# Editing a nanobody against a Burkholderiales nucleotidyltransferase domain

The target was a polymerase beta nucleotidyltransferase domain-containing protein from Burkholderiales, possibly just one domain of it, and the starting design was a 124-residue nanobody. All structures and binding changes here were computed, and none was observed in an experiment.

Target sequence: MRYGLSSQVIEQLRTVFSKYPTIEVVYLFGSRASGHFKDGSDIDLAVVASAMTESNFNSLWNEIDALPLVFKVDCIHFEKLENEALKKNILKNGVQFYPA

Starting design: QVQLVESGGGLVQAGDSLRLACAASGITSAIRWMGWFRQAPGKEREYIARIPTSDGKTYYADSVKGRYTISRDNAKNTAYLQMNSLKPEDTANYYCAARVLLVVGGDRELPLYWGQGTQVTVSS

Computed backbone of the complex, before any changes:
Amino acid sequence: MRYGLSSQVIEQLRTVFSKYPTIEVVYLFGSRASGHFKDGSDIDLAVVASAMTESNFNSLWNEIDALPLVFKVDCIHFEKLENEALKKNILKNGVQFYPA
Amino acid sequence: QVQLVESGGGLVQAGDSLRLACAASGITSAIRWMGWFRQAPGKEREYIARIPTSDGKTYYADSVKGRYTISRDNAKNTAYLQMNSLKPEDTANYYCAARVLLVVGGDRELPLYWGQGTQVTVSS
Repeated sequence: MRYGLSSQVIEQLRTVFSKYPTIEVVYLFGSRASGHFKDGSDIDLAVVASAMTESNFNSLWNEIDALPLVFKVDCIHFEKLENEALKKNILKNGVQFYPA
Repeated sequence: QVQLVESGGGLVQAGDSLRLACAASGITSAIRWMGWFRQAPGKEREYIARIPTSDGKTYYADSVKGRYTISRDNAKNTAYLQMNSLKPEDTANYYCAARVLLVVGGDRELPLYWGQGTQVTVSS
């Protein structure tokens, strides 16, 4: 298990990301990245994709939401974040989730 | 800190091929990927293709898949865009872009650098 997640969960998420060529990298952040997670902790993902349209991101979000996962997955579009401290934290402490 | 210079644009006829080059200089070891965008008059800038420096796997927009090929010469820090079967709708300014990872004072930044563009005009 990585980040408290099975390889099946990780592969399901990565398979969805692979459908979007504008995705440059996805960082895992939050409690699962720091190792301070519980079994039910959210999966926090930051998608770096400067060329991704709002429509593309909505499609990505819908595909993630449709996965048969017991976890809440929070995907954020990195370039749309206004919180600069969060952006710095993601870049400093986040773990590259995709590509593998 | 990274400078990008495009070349190879021009006027061609529909069905022709054209090869663009983008030479990178400066702190080129920090480049995470090089890529191409285009902008037709009155339209938003459109993603075309990119190639990461790590594994060289290529990524393309659906609009050009099968017609365009991106490649990179690591020794020359140069990315190429081979454009085949050109159509009038491919007429645009083509811009080179590079994603760079900078570490300044313990902070990480992911700036995106742009070239000045090279015009490609495809006549019918």

Residues are numbered sequentially along each chain, without an antibody numbering scheme.

The nanobody sat across target loops, strands and helices. In its CDR3 loop, Arg99 formed salt bridges with target Glu24 and Glu79, and Asp107 formed one with target Lys88. Binder Arg108 lay against target Leu91 and hydrogen-bonded to its backbone, while binder Leu110 rested on target Val48 and Leu91.

Trp33 in CDR1 leaned on target Glu24 and hydrogen-bonded to it. In CDR2, Arg50 also touched that glutamate and hydrogen-bonded to the backbone of target Pro21 and Ile23, while Tyr59 covered the proline. The framework residues Phe37 and Tyr47 both met target Ala51, and Tyr47 also reached target Thr22.

Each mutant was made from the best design so far and compared with it. All edits were to the binder.

## Mutant 1

Changing aspartate 107 to glutamate and leucine 112 to alanine, both in CDR3, was expected to hurt badly. The complex could not be modelled reliably, leaving the new contacts unknown. Glutamate kept the charge that paired with target Lys88 but lengthened the side chain, while alanine shortened one that had grazed target Ser50. Either could have been responsible.

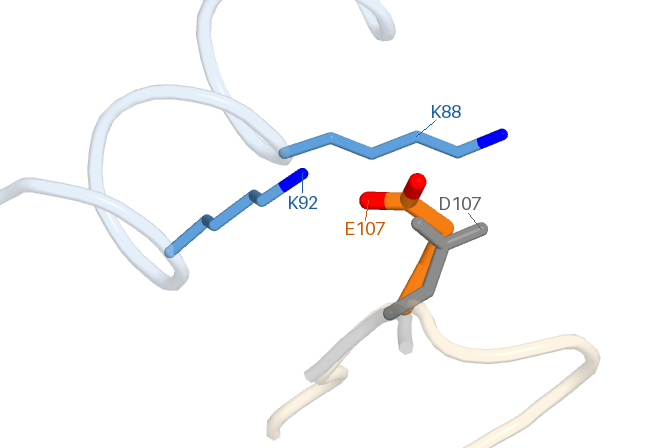
Aspartate 107 to glutamate near target Lys88 and Lys92, with the old side chain gray, the new one orange and target residues blue. In every panel, a dashed line is a polar contact in that particular model; the discussion ignores those that don't recur across predictions.

## Mutant 2

Arginine 32 to threonine in CDR1, with valine 103 to threonine and leucine 110 to methionine in CDR3, was expected to help. Positions 32 and 103 had no lasting target contact before or after. Methionine, flexible and nonpolar, covered target Val48 and Leu91 as leucine had, so the contacts did not explain the gain. All three edits were carried forward.

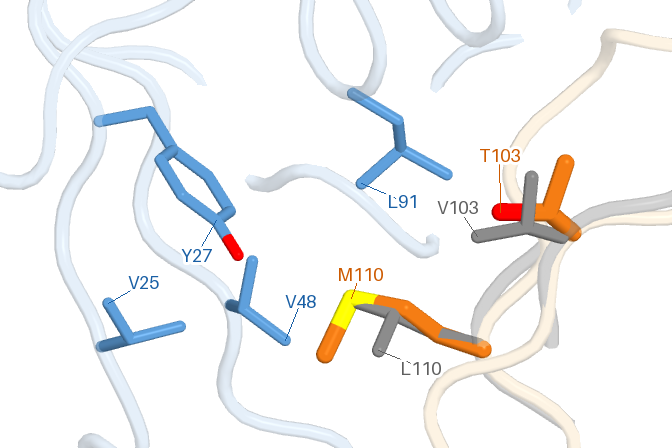
Leucine 110 to methionine and valine 103 to threonine, with target Val25, Tyr27, Val48 and Leu91.

## Mutant 3

This mutant changed tyrosine 59 to arginine, aspartate 107 to valine and leucine 112 to threonine, and was expected to hurt severely. No dependable binding arrangement emerged. The edits removed the ring on target Pro21, the charge facing target Lys88 and the leucine beside target Ser50, so several causes were plausible.

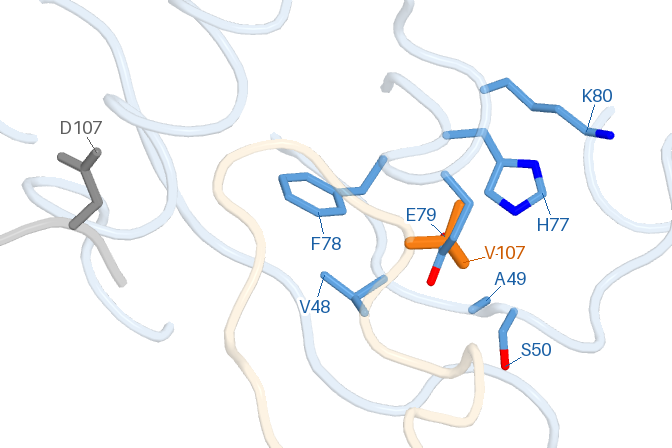
Aspartate 107 to valine, overlaid on the earlier design's pose, with target residues including Val48, Ser50, Phe78 and Glu79.

## Mutant 4

Arginine 50 to phenylalanine, tyrosine 59 to histidine and arginine 99 to tyrosine were together expected to hurt greatly. The nanobody's position became uncertain. Neutral tyrosine could not replace the salt bridges to target Glu24 and Glu79, a likely cost, but the other edits also altered the side chains meeting target Pro21.

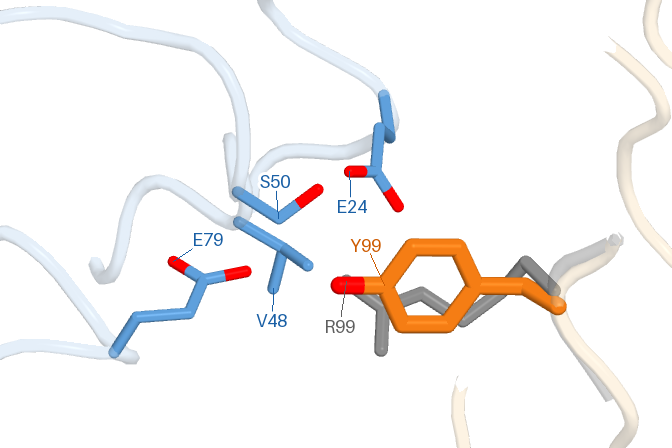
Arginine 99 to tyrosine, overlaid on the earlier design's pose, with target Glu24, Val48, Ser50 and Glu79.

## Mutant 5

Next came arginine 50 to glycine, aspartate 107 to serine and arginine 108 to leucine, a set expected to hurt heavily. It gave no trustworthy complex. The replaced residues had made polar links to target Pro21, Ile23, Lys88 and Leu91, and giving up so much at once obscured which loss mattered.

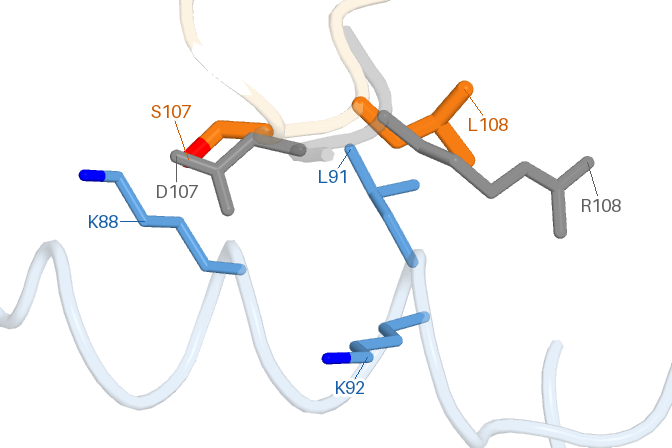
Arginine 108 to leucine and aspartate 107 to serine, overlaid on the earlier design's pose, with target Lys88, Leu91 and Lys92.

## Mutant 6

Tryptophan 33 to leucine and arginine 108 to glutamate were expected to hurt a great deal, and the binding geometry was left unresolved. Leucine lacks both the broad ring and the hydrogen-bond donor that tryptophan had offered target Glu24. Glutamate's side chain likewise cannot donate a hydrogen bond to the backbone of target Leu91.

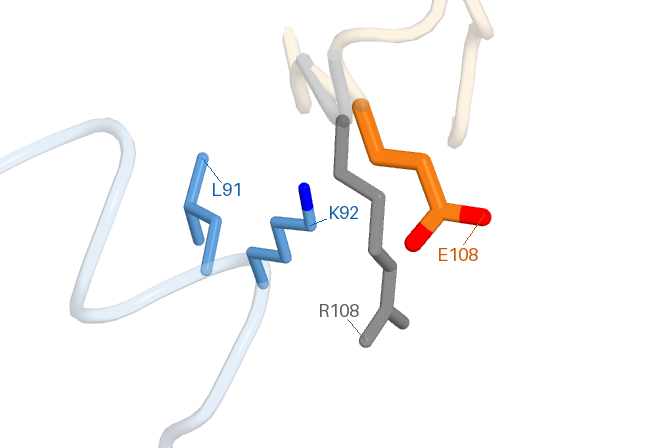
Arginine 108 to glutamate, overlaid on the earlier design's pose, with target Leu91 and Lys92.

## Mutant 7

Two CDR3 edits, glutamate 109 to leucine and leucine 112 to phenylalanine, were expected to hurt sharply. Position 109 still only brushed target Leu91, and phenylalanine made fuller contact with target Ser50 than leucine had. These contacts did not account for the drop, but showed that added contact need not improve a design.

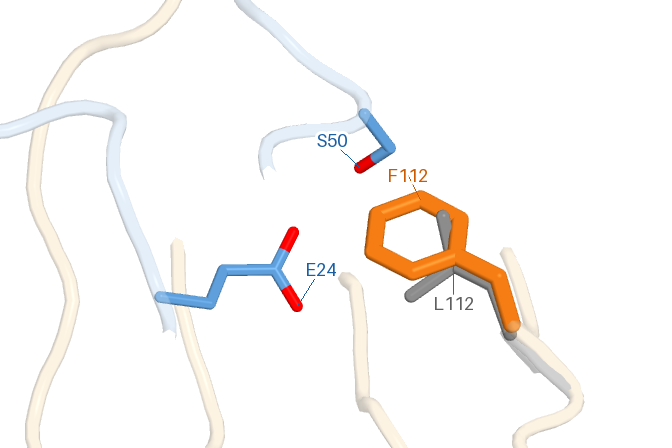
Leucine 112 to phenylalanine, with target Glu24 and Ser50.

## Mutant 8

Arginine 50 to lysine, paired with methionine 110 to proline, was expected to hurt badly. The nanobody could not be placed with confidence. Lysine kept the positive charge, though with a different hydrogen-bonding tip. Proline constrains the backbone and has little reach, so it may have been unable to cover target Val48 and Leu91.

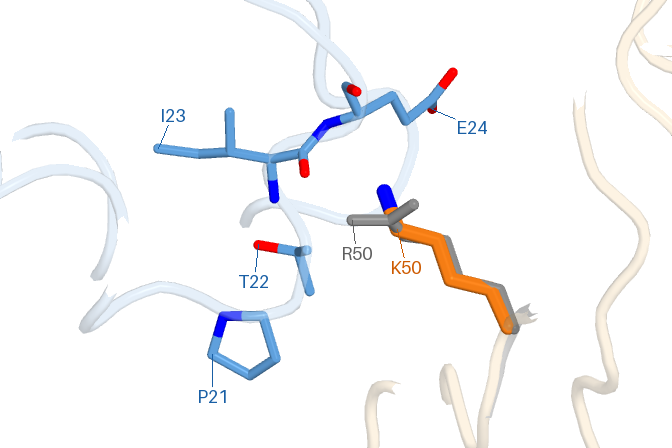
Arginine 50 to lysine, overlaid on the earlier design's pose, with target Pro21, Thr22, Ile23 and Glu24.

## Mutant 9

The CDR2 pair of arginine 50 to lysine and tyrosine 59 to arginine was expected to hurt severely. Again no reliable complex formed. Both original residues had engaged target Pro21. Aromatic rings stack well against proline, so losing the tyrosine may have mattered, although the lysine edit could not be excluded.

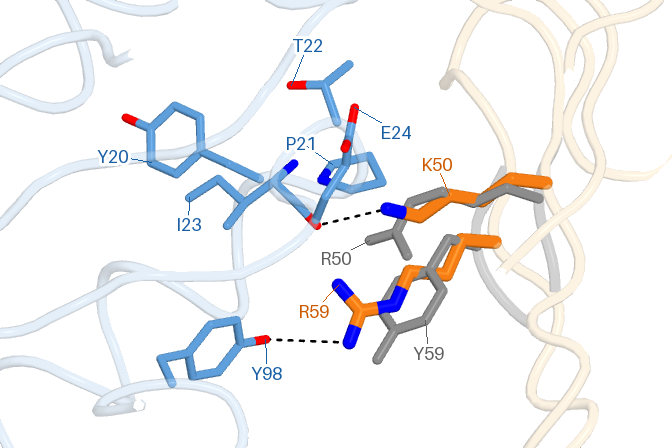
Arginine 50 to lysine and tyrosine 59 to arginine, with target residues including Pro21, Thr22, Ile23 and Glu24.

## Mutant 10

Changing aspartate 107 to isoleucine and arginine 108 to threonine was expected to hurt. The new side chains still lay against target Lys88 and Leu91, respectively, but the salt bridge and the backbone hydrogen bond were gone. This suggested that surface contact alone did not make up for those polar links.

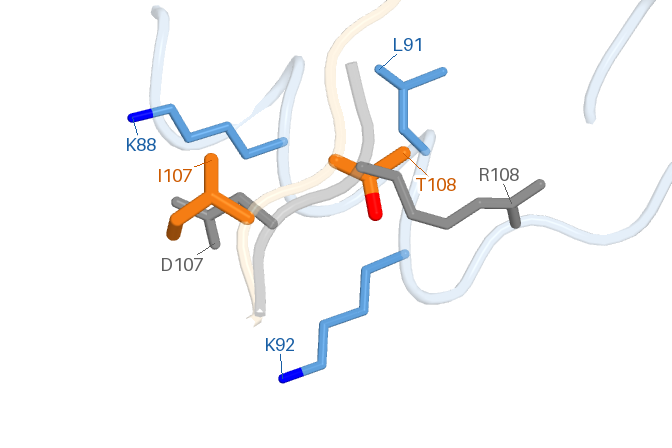
Arginine 108 to threonine and aspartate 107 to isoleucine, with target Lys88, Leu91 and Lys92.

## Mutant 11

Proline 52 to leucine in CDR2 and valine 104 to glutamate in CDR3 were expected to hurt greatly, and left the docking uncertain. Neither original residue had held a persistent target contact, so the interface offered no explanation. A change in loop shape was one possibility.

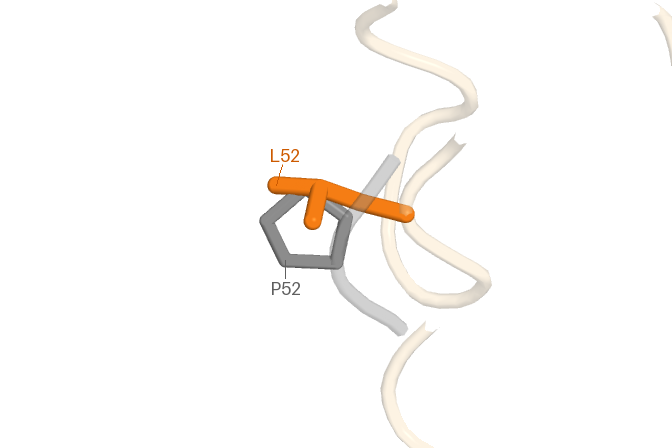
Proline 52 to leucine, with no target residue close enough to be drawn.

## Mutant 12

Glutamate 109 to tyrosine, together with methionine 110 to leucine, was expected to help. Where glutamate had only skimmed target Leu91, tyrosine settled against target Lys88. An aromatic face suits lysine's long hydrocarbon stem and charged tip, making this a plausible source of the gain, though the edit was not tested alone. The restored leucine kept the contacts with target Val48 and Leu91. This mutant became the best design so far.

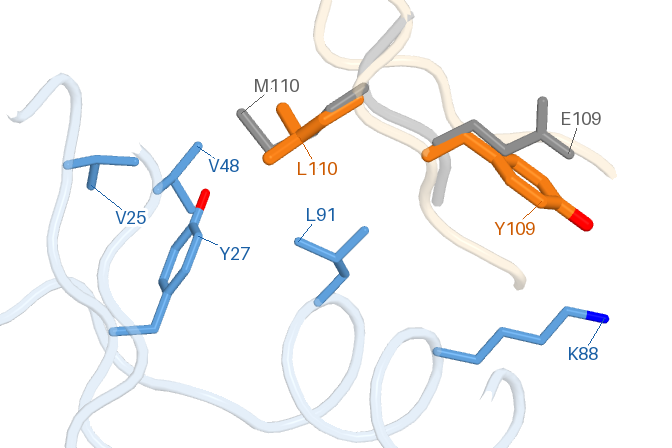
Methionine 110 to leucine and glutamate 109 to tyrosine, with target residues including Val48, Lys88 and Leu91.

## Mutant 13

Threonine 32 to arginine and proline 111 to tryptophan were expected to hurt heavily. Neither position engaged the target steadily before or after, and binder Leu110 even gained contact with target Phe78. The contacts left the decline unexplained, although replacing a proline with so bulky a residue might have strained CDR3.

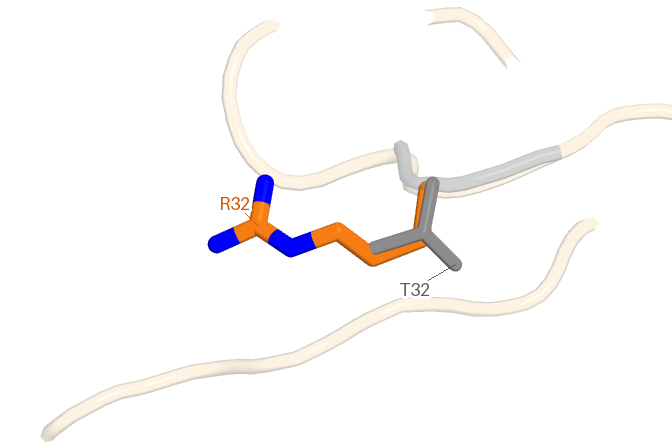
Threonine 32 to arginine, with no target residue near enough to be shown.

## Mutant 14

Serine 29 to aspartate in CDR1, arginine 108 to glutamate and tyrosine 109 to glutamate were expected to hurt. Position 29 stayed clear of the interface, and position 108 still rested on target Leu91. Glutamate 109, however, gave up the tyrosine's contact with target Lys88 and merely grazed target Leu91. A negative charge near a lysine had not guaranteed a salt bridge.

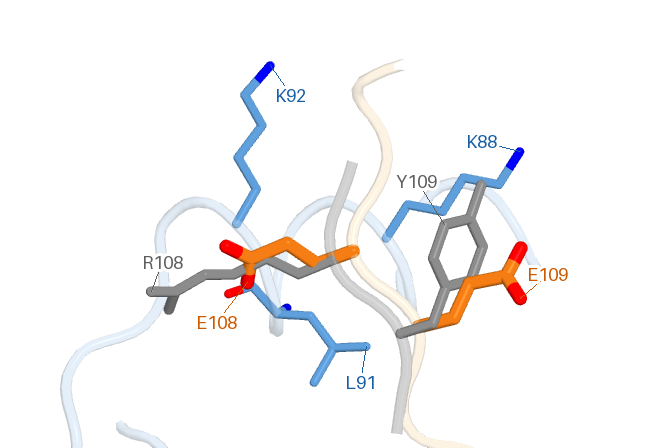
Arginine 108 to glutamate and tyrosine 109 to glutamate, with target Lys88, Leu91 and Lys92.

## Mutant 15

Aspartate 107 to tyrosine, combined with leucine 110 to tyrosine, was expected to hurt sharply. No credible placement was found. The first edit removed the charge that paired with target Lys88. The second introduced a rigid, polar-tipped ring that may have fitted poorly over target Val48 and Leu91.

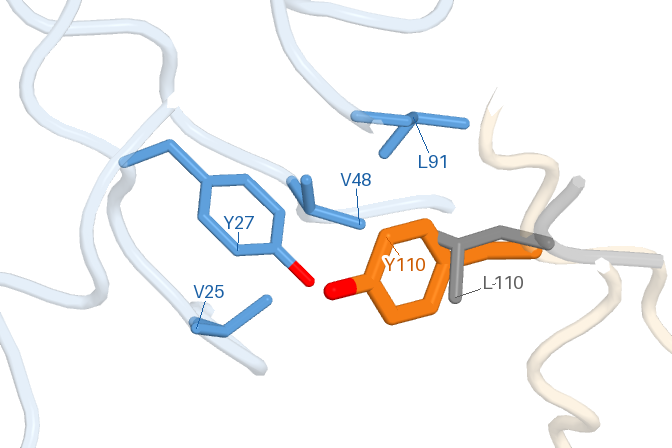
Leucine 110 to tyrosine, overlaid on the earlier design's pose, with target Val25, Tyr27, Val48 and Leu91.

## Mutant 16

Replacing arginines, with arginine 50 to leucine and arginine 108 to methionine, was expected to hurt badly. The modelled complex was unreliable. Leucine's side chain could not hydrogen-bond to the backbone of target Pro21 and Ile23, while methionine could in principle still have covered target Leu91. The two effects could not be separated.

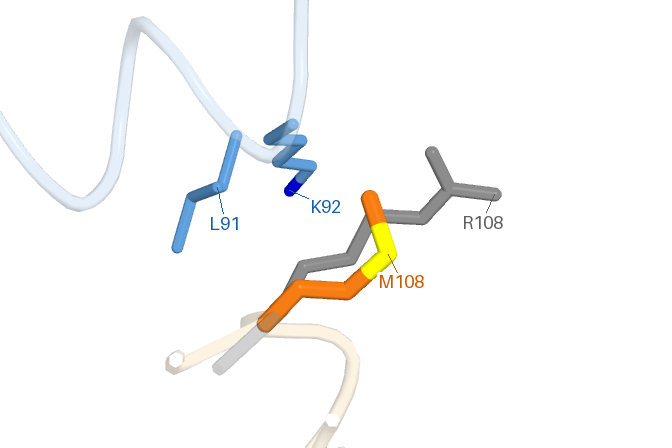
Arginine 108 to methionine, with target Leu91 and Lys92.

## Mutant 17

Lysine 57 to threonine in CDR2 and tyrosine 109 to glutamate were expected to hurt. Position 57 had no regular target contact in either form. As in mutant 14, glutamate 109 lost touch with target Lys88 and only brushed target Leu91, strengthening the inference that the ring was useful.

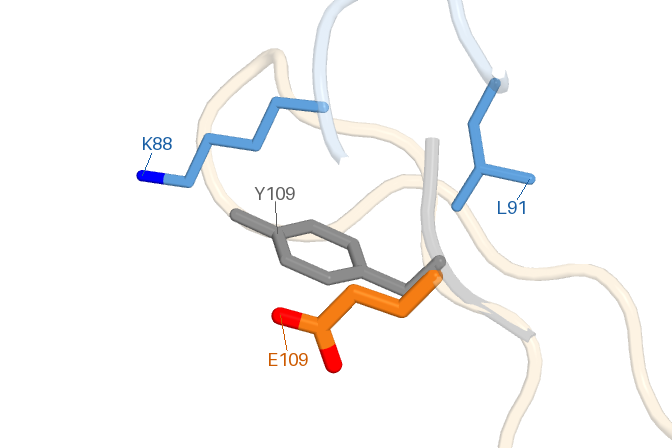
Tyrosine 109 to glutamate, with target Lys88 and Leu91.

## Mutant 18

Lysine 57 to arginine and leucine 112 to lysine were expected to hurt severely, and the nanobody found no convincing position. Lys57 had made no stable contact, and Leu112 had only skimmed target Ser50. Every mutant altering that leucine had now fared much worse, hinting at a role in supporting CDR3, though other edits always accompanied it.

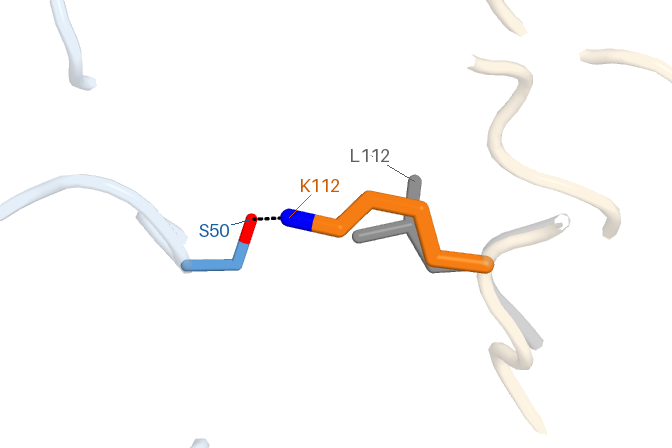
Leucine 112 to lysine, with target Ser50.

## Mutant 19

Arginine 50 to serine and tyrosine 109 to tryptophan were expected to help. Tryptophan kept the contact with target Lys88 using a broader ring. Serine only grazed target Pro21, giving up arginine's backbone hydrogen bonds, and binder Trp33 lost its hydrogen bond to target Glu24. However, binder Tyr47 gained one to the backbone of target Pro21, perhaps because the small, polar serine left it room. Arg50 was therefore replaceable in this setting, although neither edit could be credited alone. Both were kept.

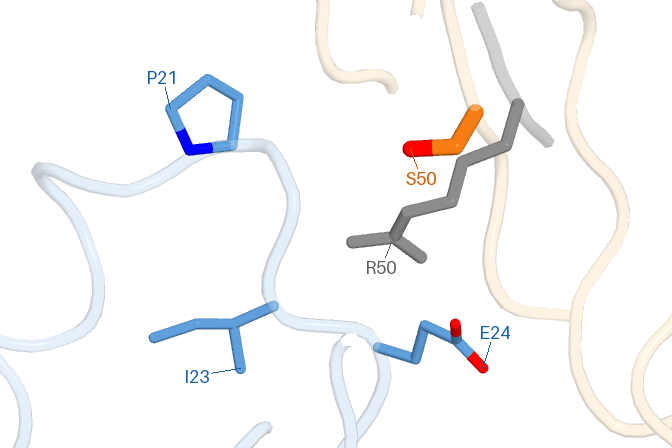
Arginine 50 to serine, with target Pro21, Ile23 and Glu24.

## The best design and what this target wants

Mutant 19 was the best overall, with a confidently modelled interface, and was predicted to be far better than the starting design. It differed from the start by arginine 32 to threonine, arginine 50 to serine, valine 103 to threonine and glutamate 109 to tryptophan.

Final design: QVQLVESGGGLVQAGDSLRLACAASGITSAITWMGWFRQAPGKEREYIASIPTSDGKTYYADSVKGRYTISRDNAKNTAYLQMNSLKPEDTANYYCAARVLLTVGGDRWLPLYWGQGTQVTVSS

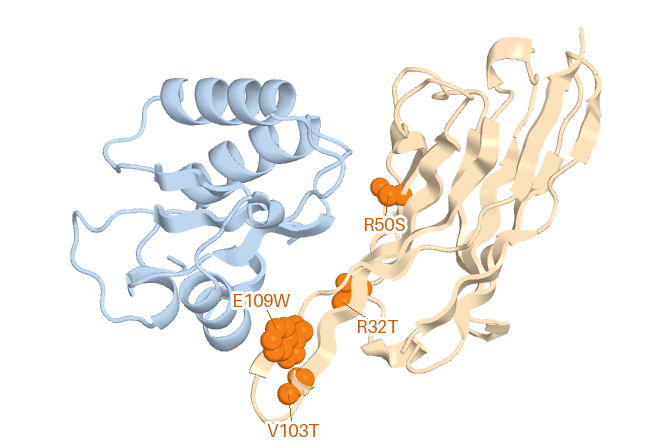
The whole final complex, with the target pale blue, the binder pale orange and side chains differing from the start as orange spheres.

Because edits always came in groups, the lessons for individual positions remain inferences. In CDR3, the predictions favored arginine at 99 for target Glu24 and Glu79, and both aspartate at 107 and a large aromatic at 109 for target Lys88. They favored arginine at 108 for the side chain and backbone of target Leu91, and leucine or methionine at 110 for the nonpolar patch at target Val48 and Leu91.

Elsewhere they favored aromatic side chains on the binder: Trp33 against target Glu24, Phe37 against target Ala51, and Tyr47 and Tyr59 around target Pro21. The backbone of that proline had a hydrogen-bond partner in each successive best design, either Arg50 or, with serine at 50, Tyr47.

The predictions went against mutants that replaced binder Asp107, even with glutamate, or gave up Trp33, Tyr59, Arg99 or Arg108. They also disfavored those with proline or tyrosine at 110, or with glutamate in place of the ring at 109. Finally, they favored leaving binder Pro52, Val104, Pro111 and Leu112 alone, since mutants altering them fared much worse even though these residues made little or no contact with the target.